A methionine at the very start of the chain is the most distinctive residue of this site on a bacterial peptidase M15A C-terminal domain-containing protein. Around it lie helices bearing leucines and charged side chains. The binder is a nanobody, and both chains are numbered sequentially, without an antibody numbering scheme.

Target: MRSSNFIDWSKIKFFNKKEFKCRCCGNSNISANLVLKLDLARELAETPFIITSGYRCPKHNQEVGGVKDSAHVHGLAVDIAVPDNVARLNILRGLIIAGFRRIGIGKDFIHADIDKSKPNNLWLYPSKAGQAKDK

Starting nanobody: QVQLVESGGGLVQSGDSLRLSCTASGRPIRLLAMGWYRQAPGKRRELVADIFPSGKTDYADSVKGRFTISRDNTKDTVYLQMNSLKPEDTAVYYCNAYDYVDERDYWGKGTQVTVSS

Predicted complex (target, then binder):
């Protein structure tokens, strides 16, 4: 398998293109490397990944309170639902082993990205109601 | 970094079988997408078969039913069983690994397979 910007979705076991679409415009400008890495992470985690956010167009990113340089705008990020602490542990383990090095921990979700313009980081989102997610 | 060493190539006659091996080092193959490519003289390198971390496999149409890719994760080795060989299978066969962490392809030096009629 050669490094490529093209995604052959027939080779992705656990996800399809529509799971990463922007809810506003329906475009799915998602990185091939992100999807490949995520598929491996899902295999290793042995638990479902429910994608709550993938690609965000600039308009939608602004509407949800995302930062202007959000990895979601470049198709480099995903938010994964976390229904309980066991799922959180399993998802995090899969993401780390699969090579994600930028991970944000929220109360009910995990953000993961492959944005190489930003430093490797593990961060916590505020738990207070009404605060915008890092987007 | 991933290093790949192929073995098992050679000269065989049409209809024969041959088994290629590729041993990886630097990263466990359970974390890699592994594959075999081939290149005949004057032609472009083409995919022969892939095996993904999930165990899912894929084959070029020209080899389906004759070639089988498999792996042994405990030995970090991927195999290509080539049955019912034809002269058109003559090529240098390359082991390939895609490393999800590095986001890069790695290649072996290749092993020659020659099928005489």
């Amino acid at each position: 398998m050669r490094s490529s910007n093209f995604i052959d979705w027939s080779k992705i076991k656990f996800f399809n293109k529509k799971e990463f679409k922007c809810r506003c415009c329906g475009n799915s400008n998602i990185s091939a490397n992100l999807v490949l890495k995520l598929d491996l992470a899902r295999e290793l985690a042995e638990t479902p990944f429910i994608i709550t956010s993938g690609y965000r167009c600039p308009k939608h990113n602004q509407e949800v309170g995302g930062v202007k340089d959000s990895a979601h705008v470049h198709g480099l990020a995903v938010d994964i639902a976390v229904p309980d602490n066991v799922a959180r542990l399993n998802i995090l383990r899969g993401l780390i082993i699969a090579g994600f090095r930028r991970i944000g921990i929220g109360k009910d979700f995990i953000h993961a990205d492959i944005d190489k313009s930003k430093p490797n980081n593990l961060w916590l989102y505020p738990s207070k109601a009404g605060q915008a997610k890092d987007k | 970094q991933v290093q790949l060493v192929e073995s098992g190539g050679g000269l065989v006659q049409s209809g024969d079988s041959l088994r290629l091996s590729c041993t990886a080092s630097g990263r466990p193959i359970r974390l890699l997408a592994m594959g075999w490519y081939r290149q005949a003289p004057g032609k472009r390198r083409e995919l022969v078969a892939d095996i993904f971390p999930s165990g899912k496999t894929d084959y070029a149409d020209s080899v389906k039913g004759r070639f089988t890719i498999s792996r042994d994760n405990t030995k970090d080795t991927v195999y290509l069983q080539m049955n019912s060989l034809k002269p058109e299978d003559t090529a240098v066969y390359y082991c390939n690994a895609y490393d999800y962490v590095d986001e890069r392809d790695y290649w072996g030096k290749g092993t020659q397979v020659t099928v005489s009629s």

All structures and binding changes here are computed predictions, not measurements. Substitutions always belong to the binder, and each step is compared with the working design, the best so far.

## Step 1: CDR3 tyrosines and aspartate

Tyr98→Thr/Tyr100→Glu/Asp105→Trp ranks worse. The original tyrosines cover the target's Met1, Leu36 and Leu40, while Asp105 hydrogen-bonds to its Ser3. The variant has no reliable pose, but small or charged replacements plausibly cover this nonpolar surface poorly.

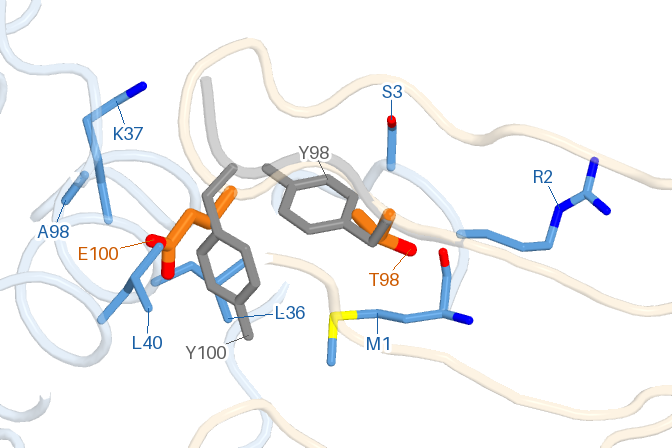
Tyr100→Glu/Tyr98→Thr is overlaid on the earlier pose near target Met1, Leu36 and Leu40, with old side chains gray, new ones orange and target residues blue. Dashes in these pictures mark polar contacts in a single prediction; some don't hold up in repeat predictions, and the text doesn't count them.

## Step 2: Conservative changes in CDR3

Predicted binding is weaker with Tyr100→Phe/Val101→Ile/Asp105→Glu. Val101 originally rests against the target's Gly99. Each substitution preserves much of the old chemistry, yet the binder's placement becomes uncertain, leaving no contacts to explain the loss.

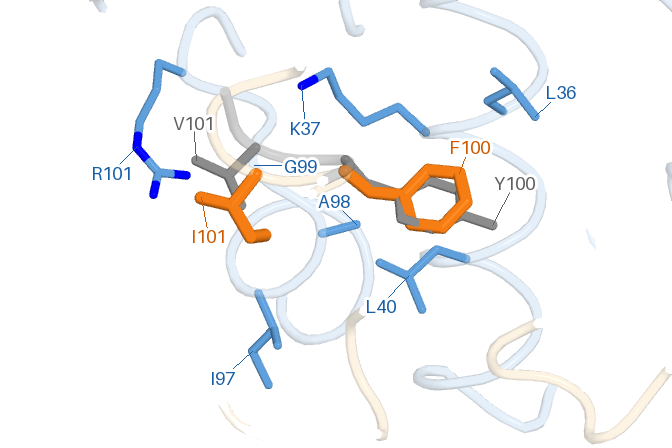
Tyr100→Phe/Val101→Ile is overlaid on the earlier pose near target Leu36, Leu40 and Gly99.

## Step 3: CDR2 charges and Tyr98

With Asp50→Leu/Lys56→Leu/Tyr98→Glu, computed binding goes down. Asp50 originally forms a salt bridge with target Lys11, and Lys56 hydrogen-bonds to the backbone of target Ser10. Leucine can do neither, which may contribute, though no dependable pose emerges.

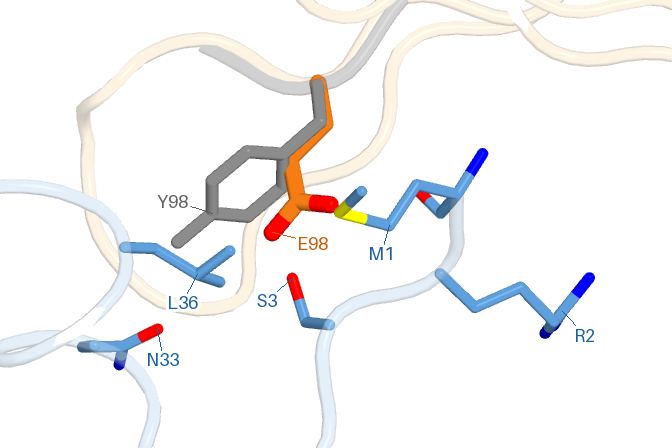
Tyr98→Glu is overlaid on the earlier pose near target Met1, Asn33 and Leu36.

## Step 4: Ser54 and the tyrosines

Ser54→Asp/Tyr98→Val/Tyr100→Trp is expected to be a weaker binder. Aspartate might suit the target's Lys13, which Ser54 touches, but valine cannot reproduce Tyr98's hydrogen bond to target Asn33. With the pose unresolved, these effects cannot be separated.

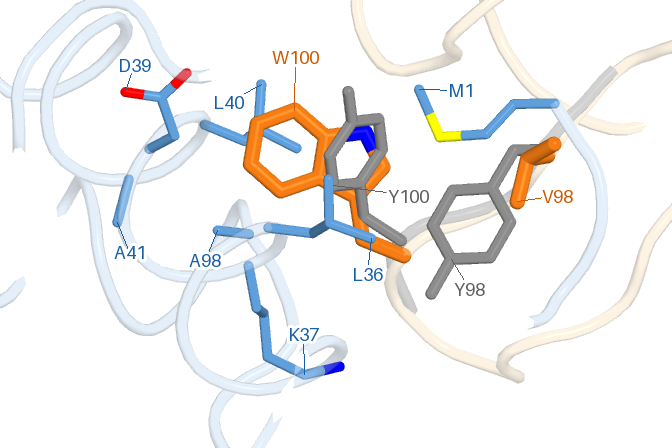
Tyr100→Trp/Tyr98→Val is overlaid on the earlier pose near target Met1, Leu36 and Leu40.

## Step 5: Position 33 in CDR1

Ala33→Tyr ranks worse. The alanine only grazes the target's Met1. A ring could reach further but needs room, and the prediction is too uncertain to show where it goes.

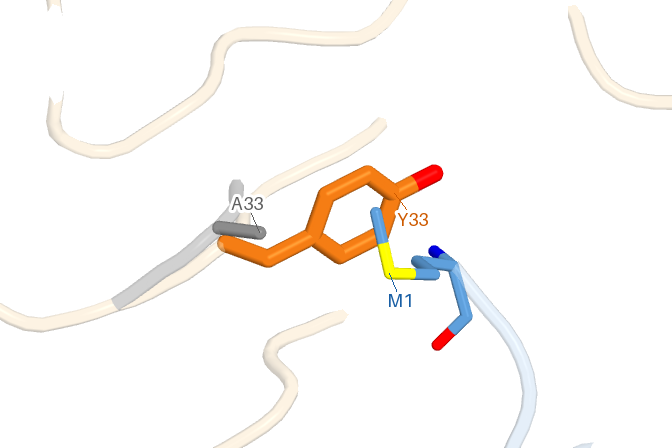
Ala33→Tyr is overlaid on the earlier pose beside target Met1.

## Step 6: Leu31, Tyr100 and Glu103

Leu31→Trp/Tyr100→Asn/Glu103→Tyr is predicted to destabilize the complex. Leu31 originally touches the target's Leu44 and Ile97, and Glu103 pairs with its Lys37 and Lys116. No trustworthy pose results, but giving up both that charge and the ring at binder position 100 is a plausible cost.

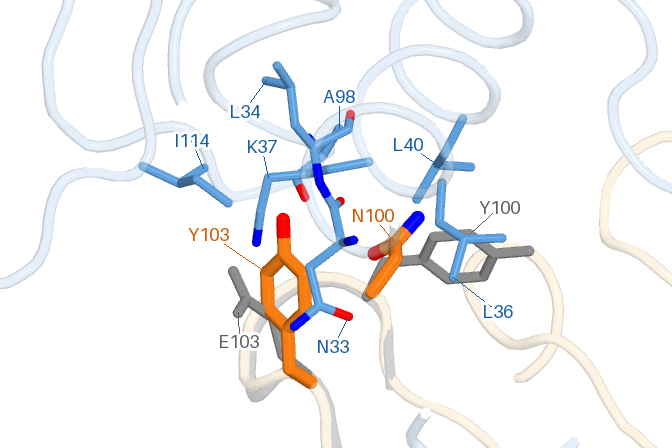
Glu103→Tyr/Tyr100→Asn is overlaid on the earlier pose near target Asn33, Lys37 and Leu40.

## Step 7: Pro53, Val101 and Arg104

Computed binding falls with Pro53→Asn/Val101→Gln/Arg104→Tyr. Pro53 originally lies against target Leu40, while Arg104 has no persistent partner. Two nonpolar contact residues become amides, perhaps a poorer match, although the variant cannot be placed with confidence.

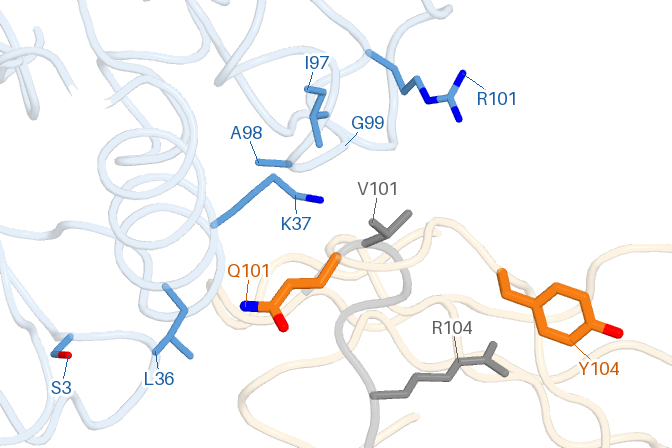
Val101→Gln/Arg104→Tyr is shown with target Ser3, Lys37 and Gly99.

## Step 8: Pro53, Val101 and Glu103

Pro53→Ala/Val101→Tyr/Glu103→Ala ranks worse, so the starting sequence remains the working design. Alanine offers little surface to target Leu40 and no charge to target Lys37 and Lys116. The pose is doubtful, and the tyrosine's own effect is unknown.

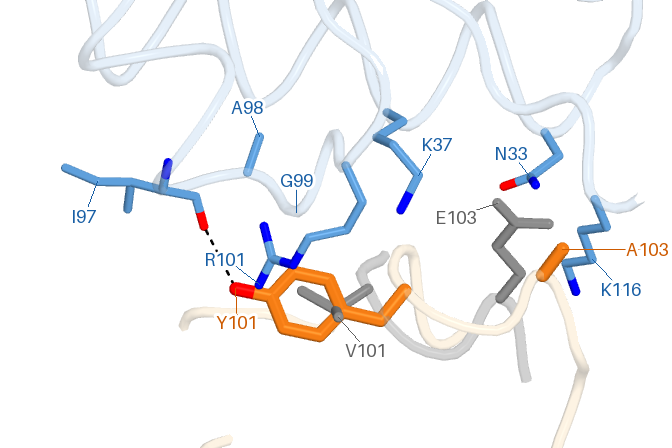
Val101→Tyr/Glu103→Ala is shown with target Lys37, Gly99 and Lys116.

## Step 9: Pro53, Asn96 and Asp105

Predicted binding is far stronger with Pro53→Tyr/Asn96→Val/Asp105→Thr, which becomes the working design. Where proline touched only target Leu40, Tyr53 lies against the target's Asp39, Leu40 and Glu43 and hydrogen-bonds to both the side chain and backbone of Asp39. A ring tipped with a hydroxyl suits such a boundary between nonpolar and acidic surface.

Val96 gives up the hydrogen bond to target Met1's backbone, and Thr105 loses steady contact with the target. Tyr53 is therefore the likeliest contributor, though it is not tested alone.

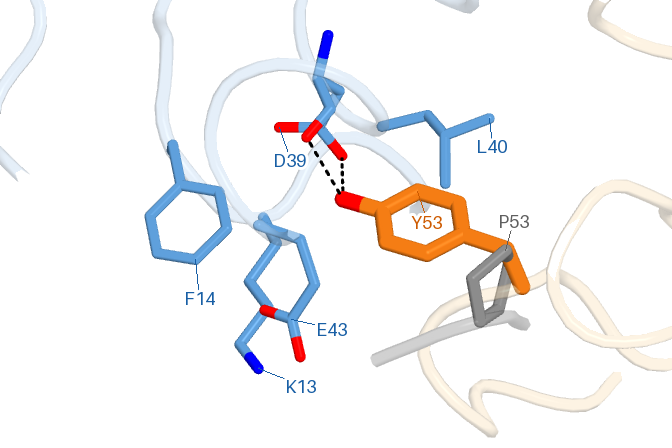
Pro53→Tyr is shown with target Asp39, Leu40 and Glu43.

## Step 10: Ala33, Phe52 and Val101

Ala33→Tyr/Phe52→Thr/Val101→Tyr is expected to be a stronger binder, and all three substitutions are carried forward. Binder Tyr33 keeps the contact with target Met1, reaches its Leu36 and hydrogen-bonds to its Lys11. Thr52 still touches that lysine, and binder Asp50 gains a salt bridge to it. Like valine, Tyr101 rests on the target's Ala98 and Gly99.

Ala33→Tyr alone ranked worse in step 5, so its effect may depend on context. Perhaps the smaller Thr52 makes room, or step 9 has settled the pose.

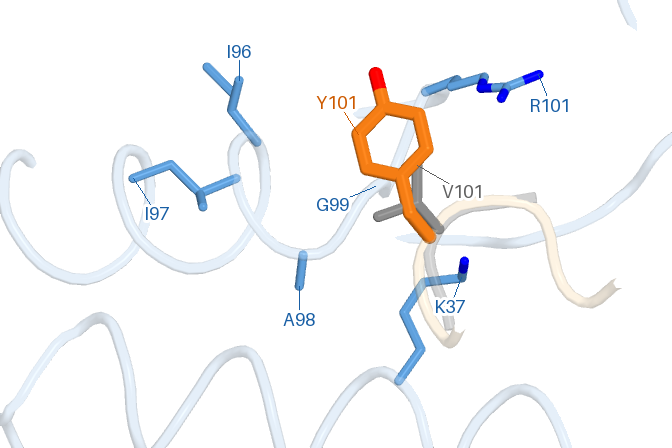
Val101→Tyr is shown with target Lys37, Ala98 and Gly99.

## Step 11: Leu31, Tyr33 and Glu103

Leu31→Ile/Tyr33→Leu/Glu103→Gln ranks far worse. Ile31 keeps target Leu40 but loses its Leu44. Binder Leu33 leaves the target's Met1 and Leu36 for Phe6 and no longer hydrogen-bonds to Lys11. Neutral Gln103 loses the salt bridges to target Lys37 and Lys116. The pose shifts, breaking hydrogen bonds from binder Tyr37 and Asp50 to target Met1's backbone, and the new contacts apparently do not compensate.

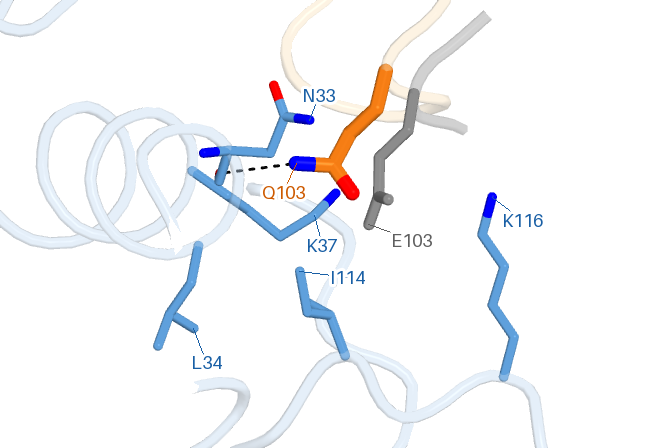
Glu103→Gln is shown with target Asn33, Lys37 and Lys116.

## Step 12: The hydroxyl of Tyr100

Computed binding drops sharply with Tyr100→Phe. The ring still covers the target's Leu36 and Leu40, and the backbone hydrogen bond to its Lys37 survives, so local contacts do not explain the drop. Elsewhere, binder Leu31 leaves target Leu40, and Tyr53 loses target Glu43 and its bond to the Asp39 backbone. The hydroxyl may help position the binder as a whole.

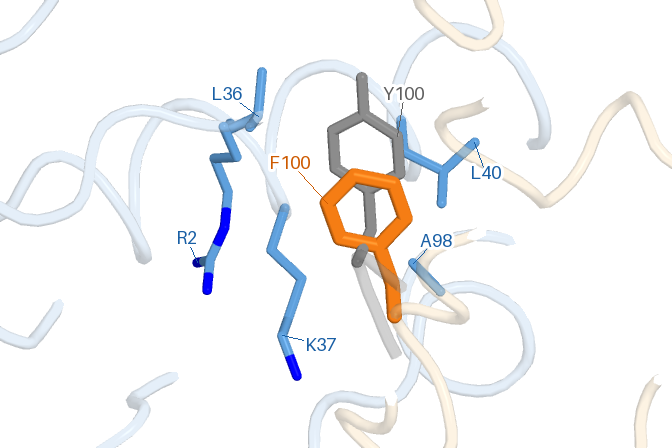
Tyr100→Phe is shown with target Leu36, Lys37 and Leu40.

## Step 13: Positions 33, 52 and 53

Tyr33→Val/Thr52→Phe/Tyr53→Pro is predicted to destabilize the complex greatly. Two positions revert to their starting residues, and no convincing pose remains. Removing both tyrosines, with their hydrogen bonds to target Lys11 and Asp39, is a likely cause.

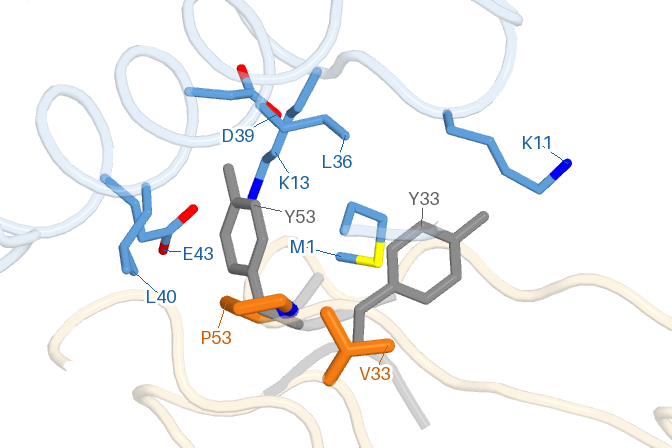
Tyr53→Pro/Tyr33→Val is shown with target Met1, Lys11, Asp39 and Leu40.

## Step 14: Leu31, Ser54 and Tyr98

With Leu31→Ile/Ser54→Arg/Tyr98→Asn, predicted binding is much weaker. Asparagine lacks the ring that spans target Met1 and Leu36, and arginine could bring a like charge near target Lys13. Both explanations are tentative, since the pose is unreliable.

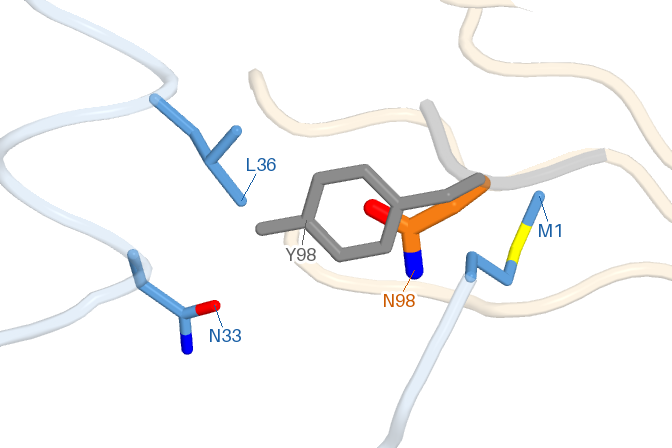
Tyr98→Asn is overlaid on the earlier pose near target Met1, Asn33 and Leu36.

## Step 15: Position 57 in CDR2

Thr57→His ranks better and joins the working design. Both side chains merely brush the target's Lys11, so direct contact does not account for the gain. Neighboring binder Lys56 now touches target Ile12, suggesting a small adjustment of the loop.

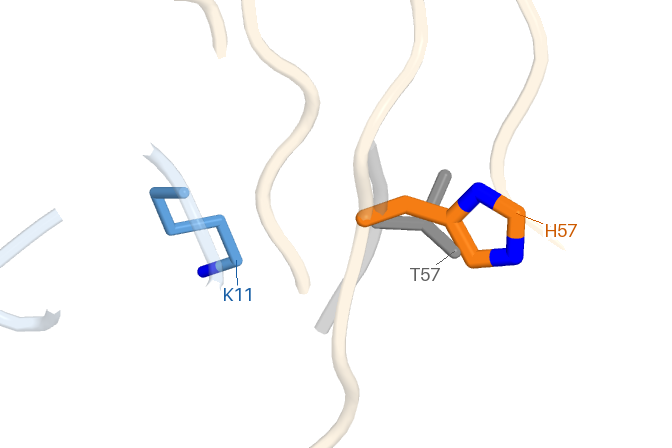
Thr57→His is shown beside target Lys11.

## Step 16: Ring size at position 100

Tyr100→Trp is expected to be a far weaker binder. The tyrosine lies across target Leu36 and Leu40, whereas the tryptophan variant finds no clear placement. Together with step 12, this suggests that an aromatic ring is not enough, and that tyrosine's shape and hydroxyl matter.

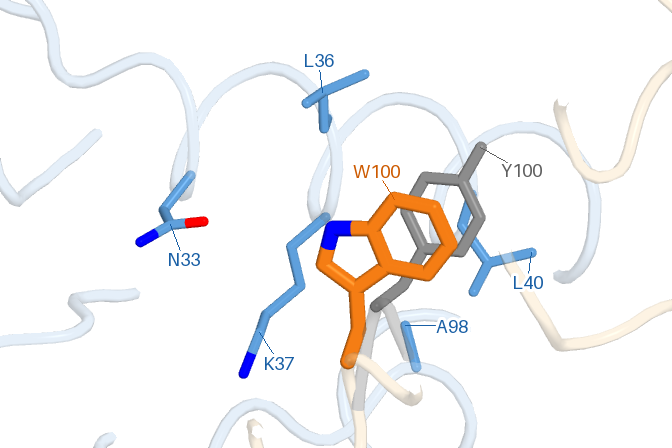
Tyr100→Trp is shown with target Leu36, Lys37 and Leu40.

## Step 17: Tyr33, Thr52 and Ser54

Computed binding goes down steeply with Tyr33→Ile/Thr52→Glu/Ser54→Asp. The new acids might seem suited to the target's Lys11 and Lys13, but they could crowd like charges near binder Asp50, and isoleucine cannot keep Tyr33's hydrogen bond to target Lys11. The pose is too uncertain to decide.

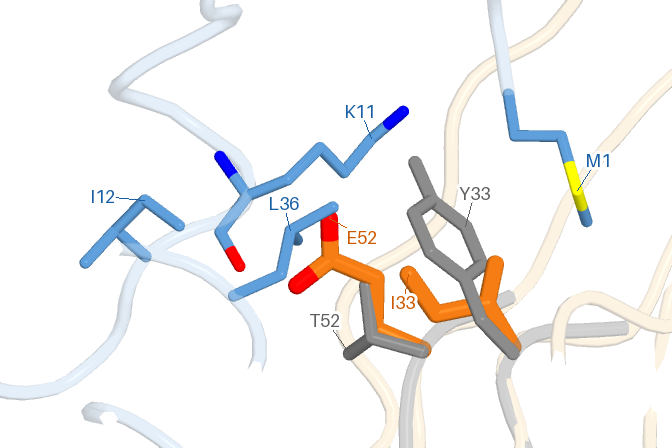
Tyr33→Ile/Thr52→Glu is overlaid on the earlier pose near target Met1, Lys11 and Leu36.

## What the target wants

The best design comes from step 15 and carries Ala33→Tyr/Phe52→Thr/Pro53→Tyr/Thr57→His/Asn96→Val/Val101→Tyr/Asp105→Thr. It ranks far better than the start, and its interface is predicted with confidence.

Final nanobody: QVQLVESGGGLVQSGDSLRLSCTASGRPIRLLYMGWYRQAPGKRRELVADITYSGKHDYADSVKGRFTISRDNTKDTVYLQMNSLKPEDTAVYYCVAYDYYDERTYWGKGTQVTVSS

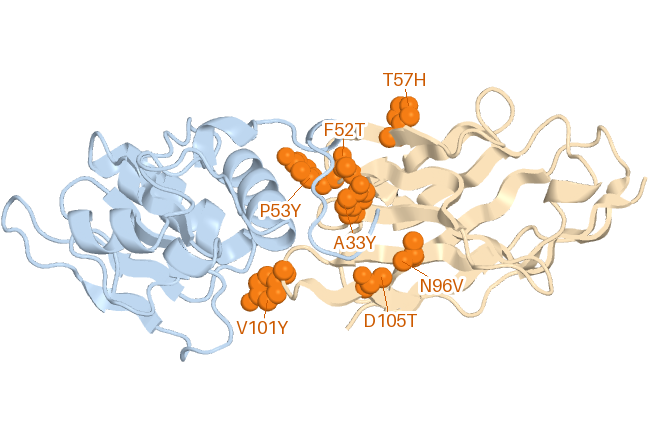
The final complex shows the target in pale blue, the binder in pale orange and side chains that differ from the start as orange spheres.

The predictions favor tyrosines over the target's nonpolar patch: binder Tyr33 and Tyr98 on Met1 and Leu36, and Tyr53 and Tyr100 on Leu40. The first three also hydrogen-bond to the target's Lys11, Asn33 and Asp39, respectively. Binder Leu31, Leu47 and Val96 add nonpolar contact, while Tyr101 covers the target's Ala98 and Gly99.

They also favor keeping acids at binder Asp50, facing target Lys11, and Glu103, facing target Lys37 and Lys116. Most of these preferences come from grouped substitutions; only Tyr100 and His57 have support from single ones.

The predictions argue against phenylalanine or tryptophan at binder position 100. More tentatively, they discourage replacing Tyr98 or, once in place, Tyr33 and Tyr53, removing the charges at 50 and 103, or adding a charge at 54.